The target was a DUF3617 family protein from Sphingomonadales.

Target sequence: MMKTTAFLAAIVAATTATAATAQTFTFQSMANSPAMAMSNKAPDGRTYGAAAFSGSGETSWADGKKSKYTFKCITMSQPPHDSIFMSHMMCDVAASDGNFFVTFGCNNMSADEQGCVGGLAGTSGVYAGKSGGLTSHGKGAASNGTGQWND

Starting binder: SSDRDRDRDRDIERLREILREQKELLDELYDFFDDRGRMTENIRYLIALAAMFIDKANKTDDPADLEYLIEIVGSLFQMLLQFRRQAIAEERRR

Modelled complex:
């Protein structure tokens, strides 16, 4: 077997696999009332706080498949010197096809809307060893967003 | 100014040029989805998030914050560009 042929095939396969591996999804979720919440209004007029809460939702994949999940999250305000995010959130997600973590940085988009950007880290099932990114738009207890898994 | 000051100023100016290119791309992506009637609520919020982070980047002189904000906007673009690829593929199948 010629070594040159095997080398070229491996390069082509790696290139095409990278281009084809992202899986885009949308989601909608609803949070339960917080298990723990604290908040205080600071002299600068902003409300600072922390919360722990759970909820459930549904993912819609680009191929039309749907999957249900539950989550548990903690969130906490950032100090005022953070010019990038007003708060951070970490969520442990349990879906029917596996588990993953989400980490978010969040900002108020308006008086009653929050926008978050974050990362995905798969821990089990079809997500094991995978990473990705997502966004979340929240209003009240409801949220929706878009994401993609790399690999 | 010193050589270090000139190097820092050149690094910041390079990052600002990247940011201007990101703003141009964001405007093009808005027009792409709006012109085709594909401005879903999810796409609208992705564009709004990217615009907010570009605005934050325009307001900082900290090169570490500027680099990080450019990276955040880049990650939002990967999702928007994937939606654009899907829209183009659907149009070619018709």
């Amino acid at each position: 077997m010629m070594k040159t042929t095997a080398f070229l095939a491996a390069i082509v396969a790696a290139t095409t696999a990278t281009a084809a591996t992202a899986q885009t999804f949308t989601f909608q979720s609803m949070a339960n009332s917080p298990a723990m919440a604290m908040s205080n209004k600071a002299p600068d007029g902003r409300t600072y706080g922390a919360a722990a809460f759970s909820g459930s939702g549904e993912t819609s994949w680009a191929d039309g498949k749907k999957s249900k999940y539950t989550f548990k999250c903690i969130t906490m305000s950032q100090p005022p010197h953070d010019s990038i995010f007003m708060s951070h959130m970490m969520c442990d997600v349990a879906a029917s096809d596996g588990n993953f973590f989400v980490t978010f940085g969040c900002n108020n988009m308006s008086a009653d809307e929050q926008g978050c950007v974050g990362g995905l880290a798969g821990t089990s099932g079809v997500y094991a060893g995978k990473s990705g990114g997502l966004t979340s738009h929240g209003k009240g207890a409801a949220s929706n967003g878009t994401g993609q898994w790399n690999d | 100014s010193s050589d270090r000051d000139r190097d820092r100023d050149r690094d910041i100016e390079r990052l600002r040029e990247i940011l201007r290119e990101q703003k141009e791309l964001l405007d093009e992506l808005y027009d792409f989805f709006d012109d085709r009637g594909r401005m879903t609520e999810n796409i609208r919020y992705l564009i709004a998030l990217a615009a907010m982070f570009i605005d934050k980047a325009n307001k900082t002189d900290d090169p570490a914050d500027l680099e990080y904000l450019i990276e955040i906007v880049g990650s939002l673009f990967q999702m928007l560009l994937q939606f654009r690829r899907q829209a183009i593929a659907e149009e070619r199948r018709r």

All structures and binding changes described here were computational predictions, not experimental observations.

## Mutant 1

Leu25Tyr left predicted binding essentially unchanged. In the binder's first helix, leucine had made no steady target contact. Tyrosine reached the target's Leu8, away from the main site, but the starting design remained the incumbent.

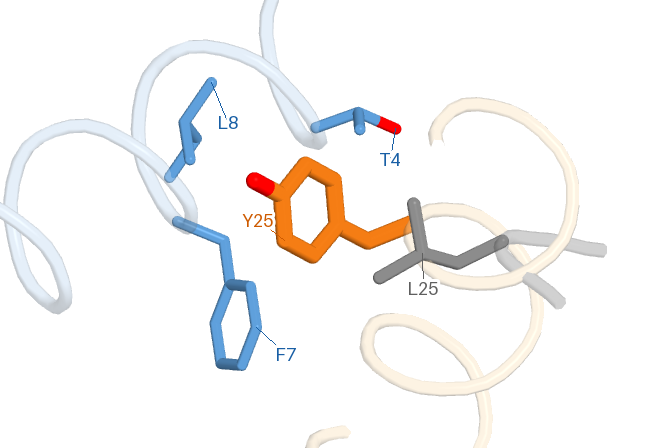
Leu25Tyr near target Thr4, Phe7 and Leu8, with the old side chain gray, the new one orange and target residues blue. The close-ups each come from a single predicted structure, whose polar contacts are dashed; the text counts only contacts that most of the models share.

## Mutant 2

Ala48Pro with Asp65Pro came out level in the prediction and was not kept. In helix 2, Pro48 packed against the target's Met109, which alanine had only grazed. In helix 3, Pro65 lost aspartate's hydrogen bond to target Ser83 and its packing on Ile84. The binder shifted, and gains may have offset losses.

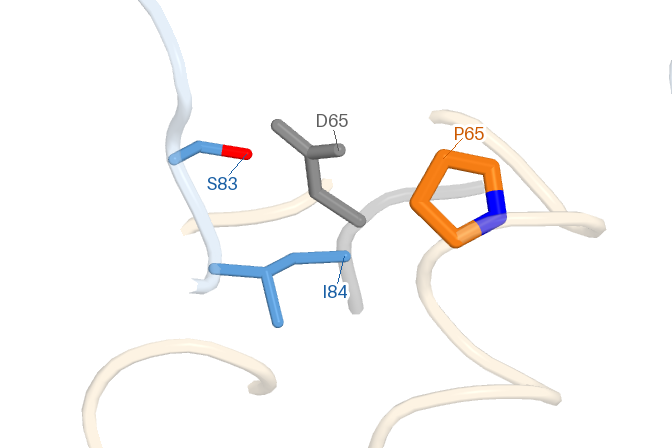
Asp65Pro with target Ser83 and Ile84.

## Mutant 3

Lys56Asn was expected to reduce affinity sharply and was discarded. From helix 2, lysine had lain against Ile84 in a target loop, whereas asparagine only brushed target Asn107. The shorter side chain probably could not reach the loop.

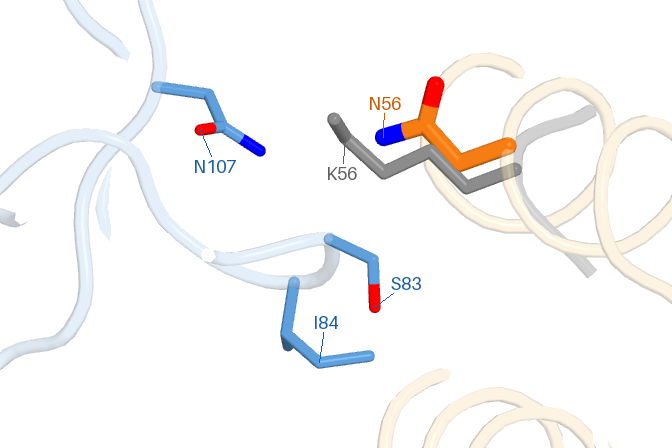
Lys56Asn with target Ser83, Ile84 and Asn107.

## Mutant 4

Asp65Glu with Gln82Leu gave a predicted loss, so the incumbent stood. Glutamate kept the hydrogen bond to target Ser83 but no longer packed on Ile84. Leu82, in helix 3, settled against target Thr24 and Gln148, which glutamine had scarcely met. Neither substitution could be blamed individually.

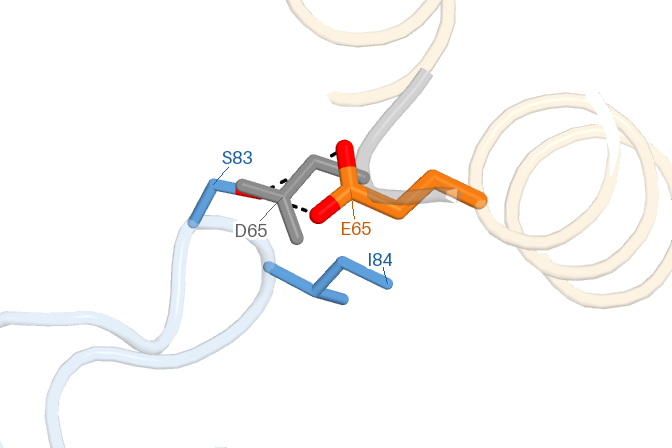
Asp65Glu with target Ser83 and Ile84.

## Mutant 5

With Ile72Met and Gln82Asn, predicted binding was weaker, and both were set aside. Like isoleucine, Met72 in helix 3 covered the target's hydrophobic Phe85 and Val117, while Asn82 added a hydrogen bond to target Gln148. The binder moved, but these contacts did not explain the loss.

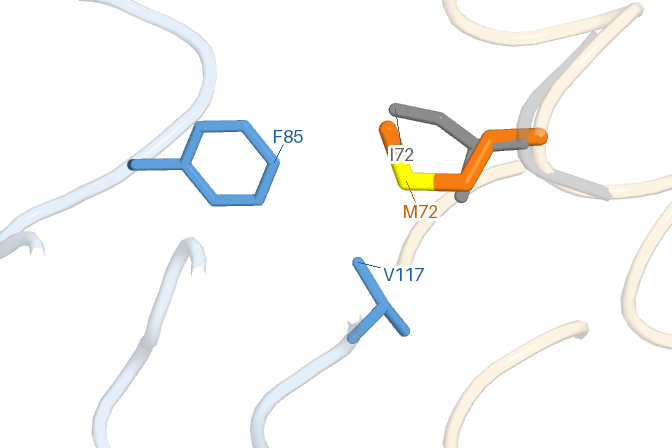
Ile72Met with target Phe85 and Val117, the old binder superposed on the new pose.

## Mutant 6

Lys56Ser with Leu76Val was expected to hurt and was dropped. Serine gave up the packing on target Ile84 and only skimmed Asn107. At position 76 in helix 3, both side chains made marginal contact with target Val117 and Thr135. As with asparagine, insufficient reach at 56 was a plausible cause.

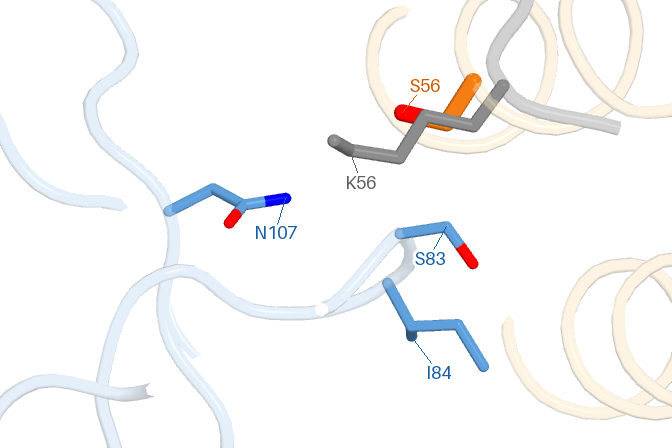
Lys56Ser with target Ser83, Ile84 and Asn107.

## Mutant 7

Leu46Gln with Asp65Ser fell behind the incumbent in the prediction. Leu46, in helix 2, had packed on the target's Thr135 and Thr146, and glutamine hydrogen-bonded to both. Ser65 lost the bond to target Ser83 and most contact with Ile84. New hydrogen bonds need not pay, since polar groups must shed water to form them.

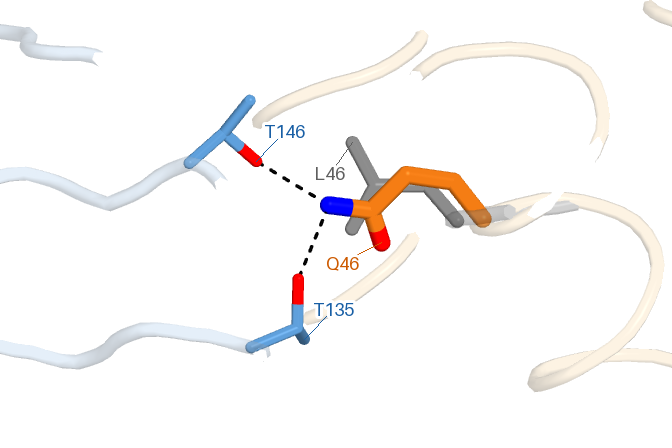
Leu46Gln with target Thr135 and Thr146.

## Mutant 8

Phe83Trp was expected to make little difference and was not adopted. Phenylalanine in helix 3 had rested on target Thr146. The larger indole hydrogen-bonded to that residue and packed on target Thr24 and Thr26, but the binder's Met79 lost contact with Thr146, perhaps cancelling the benefit.

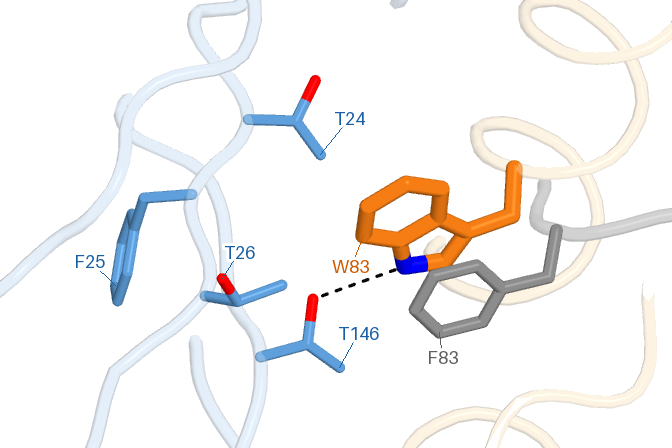
Phe83Trp with target Thr24, Phe25, Thr26 and Thr146.

## Mutant 9

Ala48Ile with Lys56Arg produced a large predicted loss and was rejected. Alanine had sat at the edge of target Met109, and lysine against Ile84. The mutant could not be placed reliably on the target, so its contacts were unknown. Either bulkier side chain might have crowded the interface.

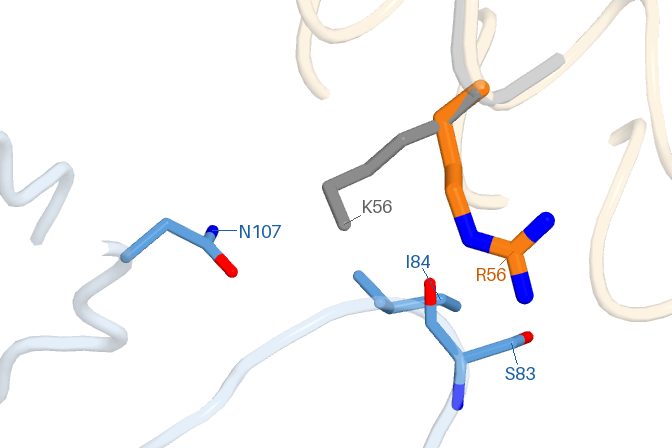
Lys56Arg with target Ser83, Ile84 and Asn107, the mutant superposed on the earlier design's pose.

## Mutant 10

Leu46Ala was expected to enhance affinity and became the incumbent. Alanine surrendered leucine's packing on target Thr135 and Thr146, retaining only a slight touch on Thr135. Some helix 3 contacts also disappeared, but the binder's Glu41 met target His137, and its Asn42 hydrogen-bonded to the backbone of target Gly145. Removing bulk apparently let helix 2 sit better against the target's strands.

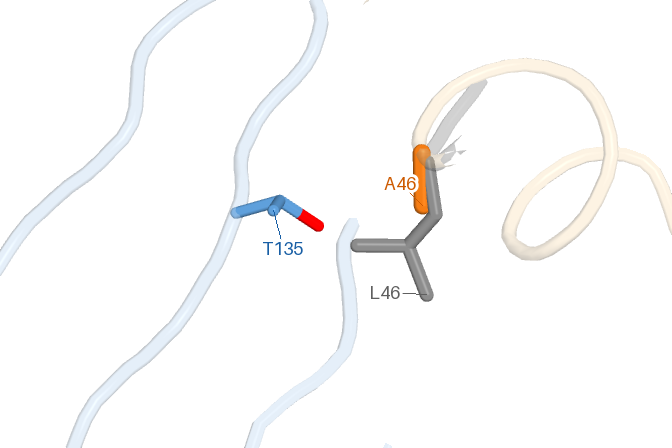
Leu46Ala with target Thr135, the old binder superposed on the new pose.

## Mutant 11

Tyr45Gly with Leu69Phe came out far behind in the prediction, leaving the incumbent in place. Tyr45 in helix 2 had covered target Met109, Gly115 and His137, and Leu69 in helix 3 had packed on target Ile84. No reliable binding pose emerged. Glycine removes a side chain and tends to destabilize helices, although the larger phenylalanine might also have interfered.

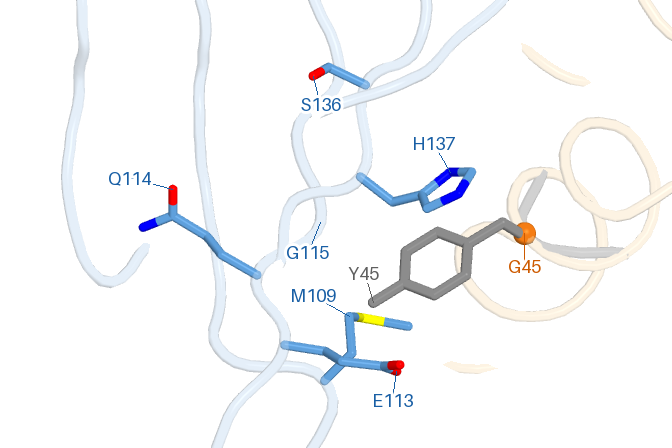
Tyr45Gly with target Met109, Glu113, Gln114, Gly115, Ser136 and His137, the mutant superposed on the earlier design's pose.

## Mutant 12

Predicted binding weakened with Phe53Met and Phe83Thr, and neither was retained. Phe53 in helix 2 had spanned target Phe85 and Val117, but methionine held only Phe85. Thr83 lost the packing on target Thr146 and merely grazed Thr24. Either ring's broad surface could have mattered.

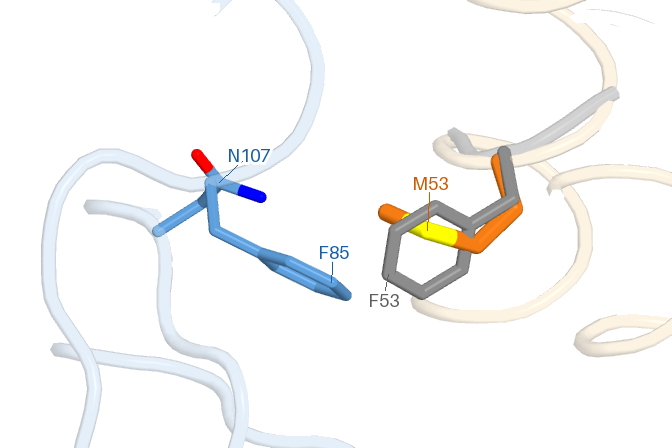
Phe53Met with target Phe85 and Asn107, the old binder superposed on the new pose.

## Mutant 13

Leu49Ile with Lys56Gln brought a predicted gain, and both joined Ala46 in the incumbent. Ile49, in helix 2, kept leucine's contacts with target Met109 and Gly115 while exchanging Thr135 for His137. Lysine had packed on target Ile84 and bonded to the backbone of Ser83; glutamine hydrogen-bonded to both backbones and to Asn107. Longer than asparagine, it seemed able to bridge loop and strand, though the two substitutions' contributions were not separated.

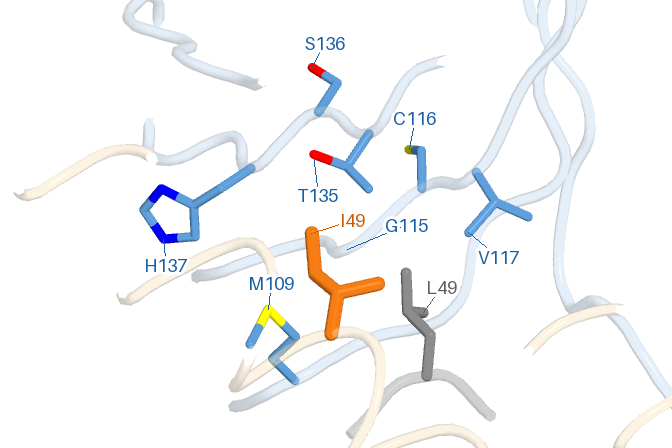
Leu49Ile with target Met109, Gly115, Cys116, Val117, Thr135, Ser136 and His137.

## Mutant 14

Together, Tyr45Asn, Gln82Asn and Arg94Gln were expected to help, and all were carried forward. Asn45 preserved tyrosine's packing on target His137 and added a hydrogen bond to Asn144. Asn82 traded packing on target Thr24 for a bond to Gln148. The binder's terminal residue 94 made no steady contact in either form. The new bonds may have helped, but Gln82Asn had also appeared in a losing pair and could not be credited alone.

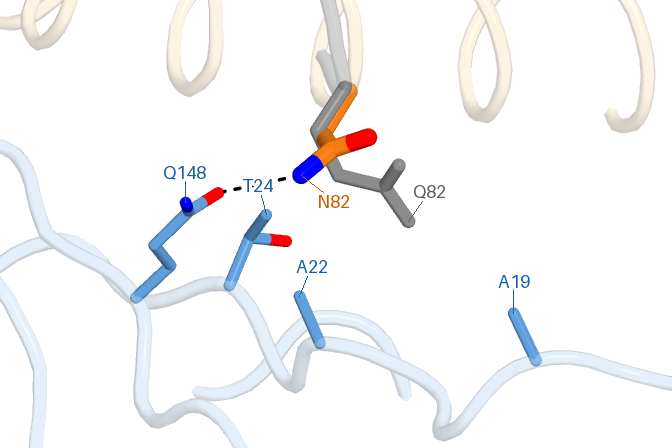
Gln82Asn with target Ala19, Ala22, Thr24 and Gln148.

## Mutant 15

Asn42Pro gave neither a predicted gain nor a loss, so asparagine stayed. It had hydrogen-bonded to target Gln28 and the backbones of Phe27 and Gly145. Proline lost those bonds but kept the packing on target Thr26 and Gly145 and added Asn144. Close fit, and proline's tolerance of helix starts, may have compensated.

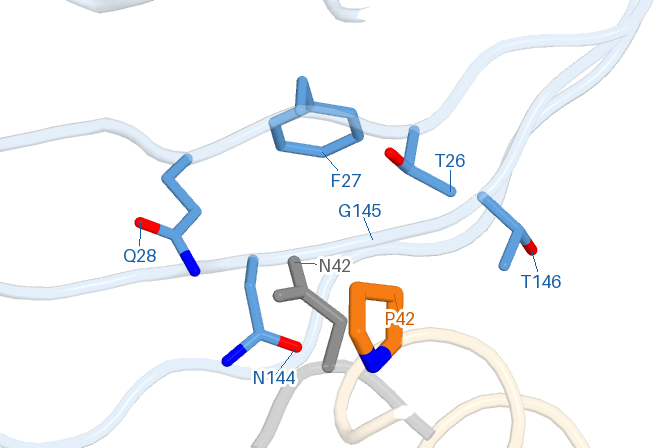
Asn42Pro with target Thr26, Phe27, Gln28, Asn144, Gly145 and Thr146.

## Mutant 16

Asn45Val, Phe83Leu and Gln86Lys made predicted binding much weaker and were discarded. Valine still met target His137 but could not bond to Asn144. Leucine largely vacated the target's Thr24, Thr26 and Thr146, which phenylalanine had covered. In helix 3, Lys86 lost glutamine's hydrogen bond and packing with target Thr24. These losses probably accumulated.

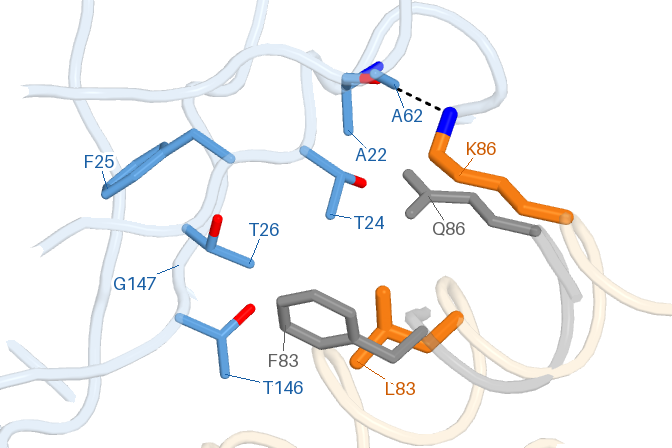
Phe83Leu and Gln86Lys with target Ala22, Thr24, Phe25, Thr26, Ala62, Thr146 and Gly147.

## The resulting design

Mutant 14 was best overall and came out far ahead of the start in the prediction, with a confidently modelled interface. It carried Tyr45Asn, Leu46Ala, Leu49Ile, Lys56Gln, Gln82Asn and Arg94Gln.

Final binder: SSDRDRDRDRDIERLREILREQKELLDELYDFFDDRGRMTENIRNAIAIAAMFIDQANKTDDPADLEYLIEIVGSLFQMLLNFRRQAIAEERRQ

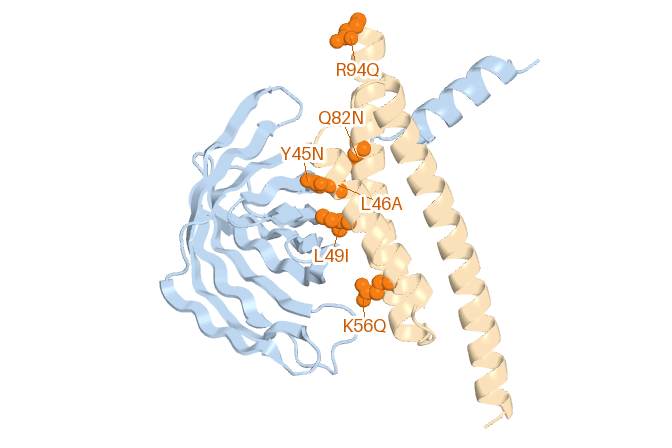
The final complex, with the target pale blue, the binder pale orange and side chains differing from the start as orange spheres.

The predictions favored two helices laying hydrophobic side chains across the target's strands and an adjacent loop. Binder Ile49 and Met52 covered target Met109 and Gly115; Phe53 and Ile72 covered Phe85 and Val117; Tyr68 and Leu69 met Ile84; and Met79 lay along Thr146 to Gln148. Binder position 83 appeared to suit an aromatic ring over the target's threonines, while 46 favored a small side chain.

Around this core, the best design used neutral amides: binder Gln56 to the target's Ser83 and Ile84 backbone and Asn107, Asn45 to Asn144, Asn82 to Gln148, and Gln86 to Thr24. Position 42 accepted asparagine or proline.

The predictions argued most directly against shortening position 56 to asparagine or restoring leucine at 46. Less certainly, because they came with other substitutions, they disfavored serine or arginine at 56, glycine or valine at 45, and loss of the rings at 53 and 83. Extra contacts alone did not ensure a predicted gain.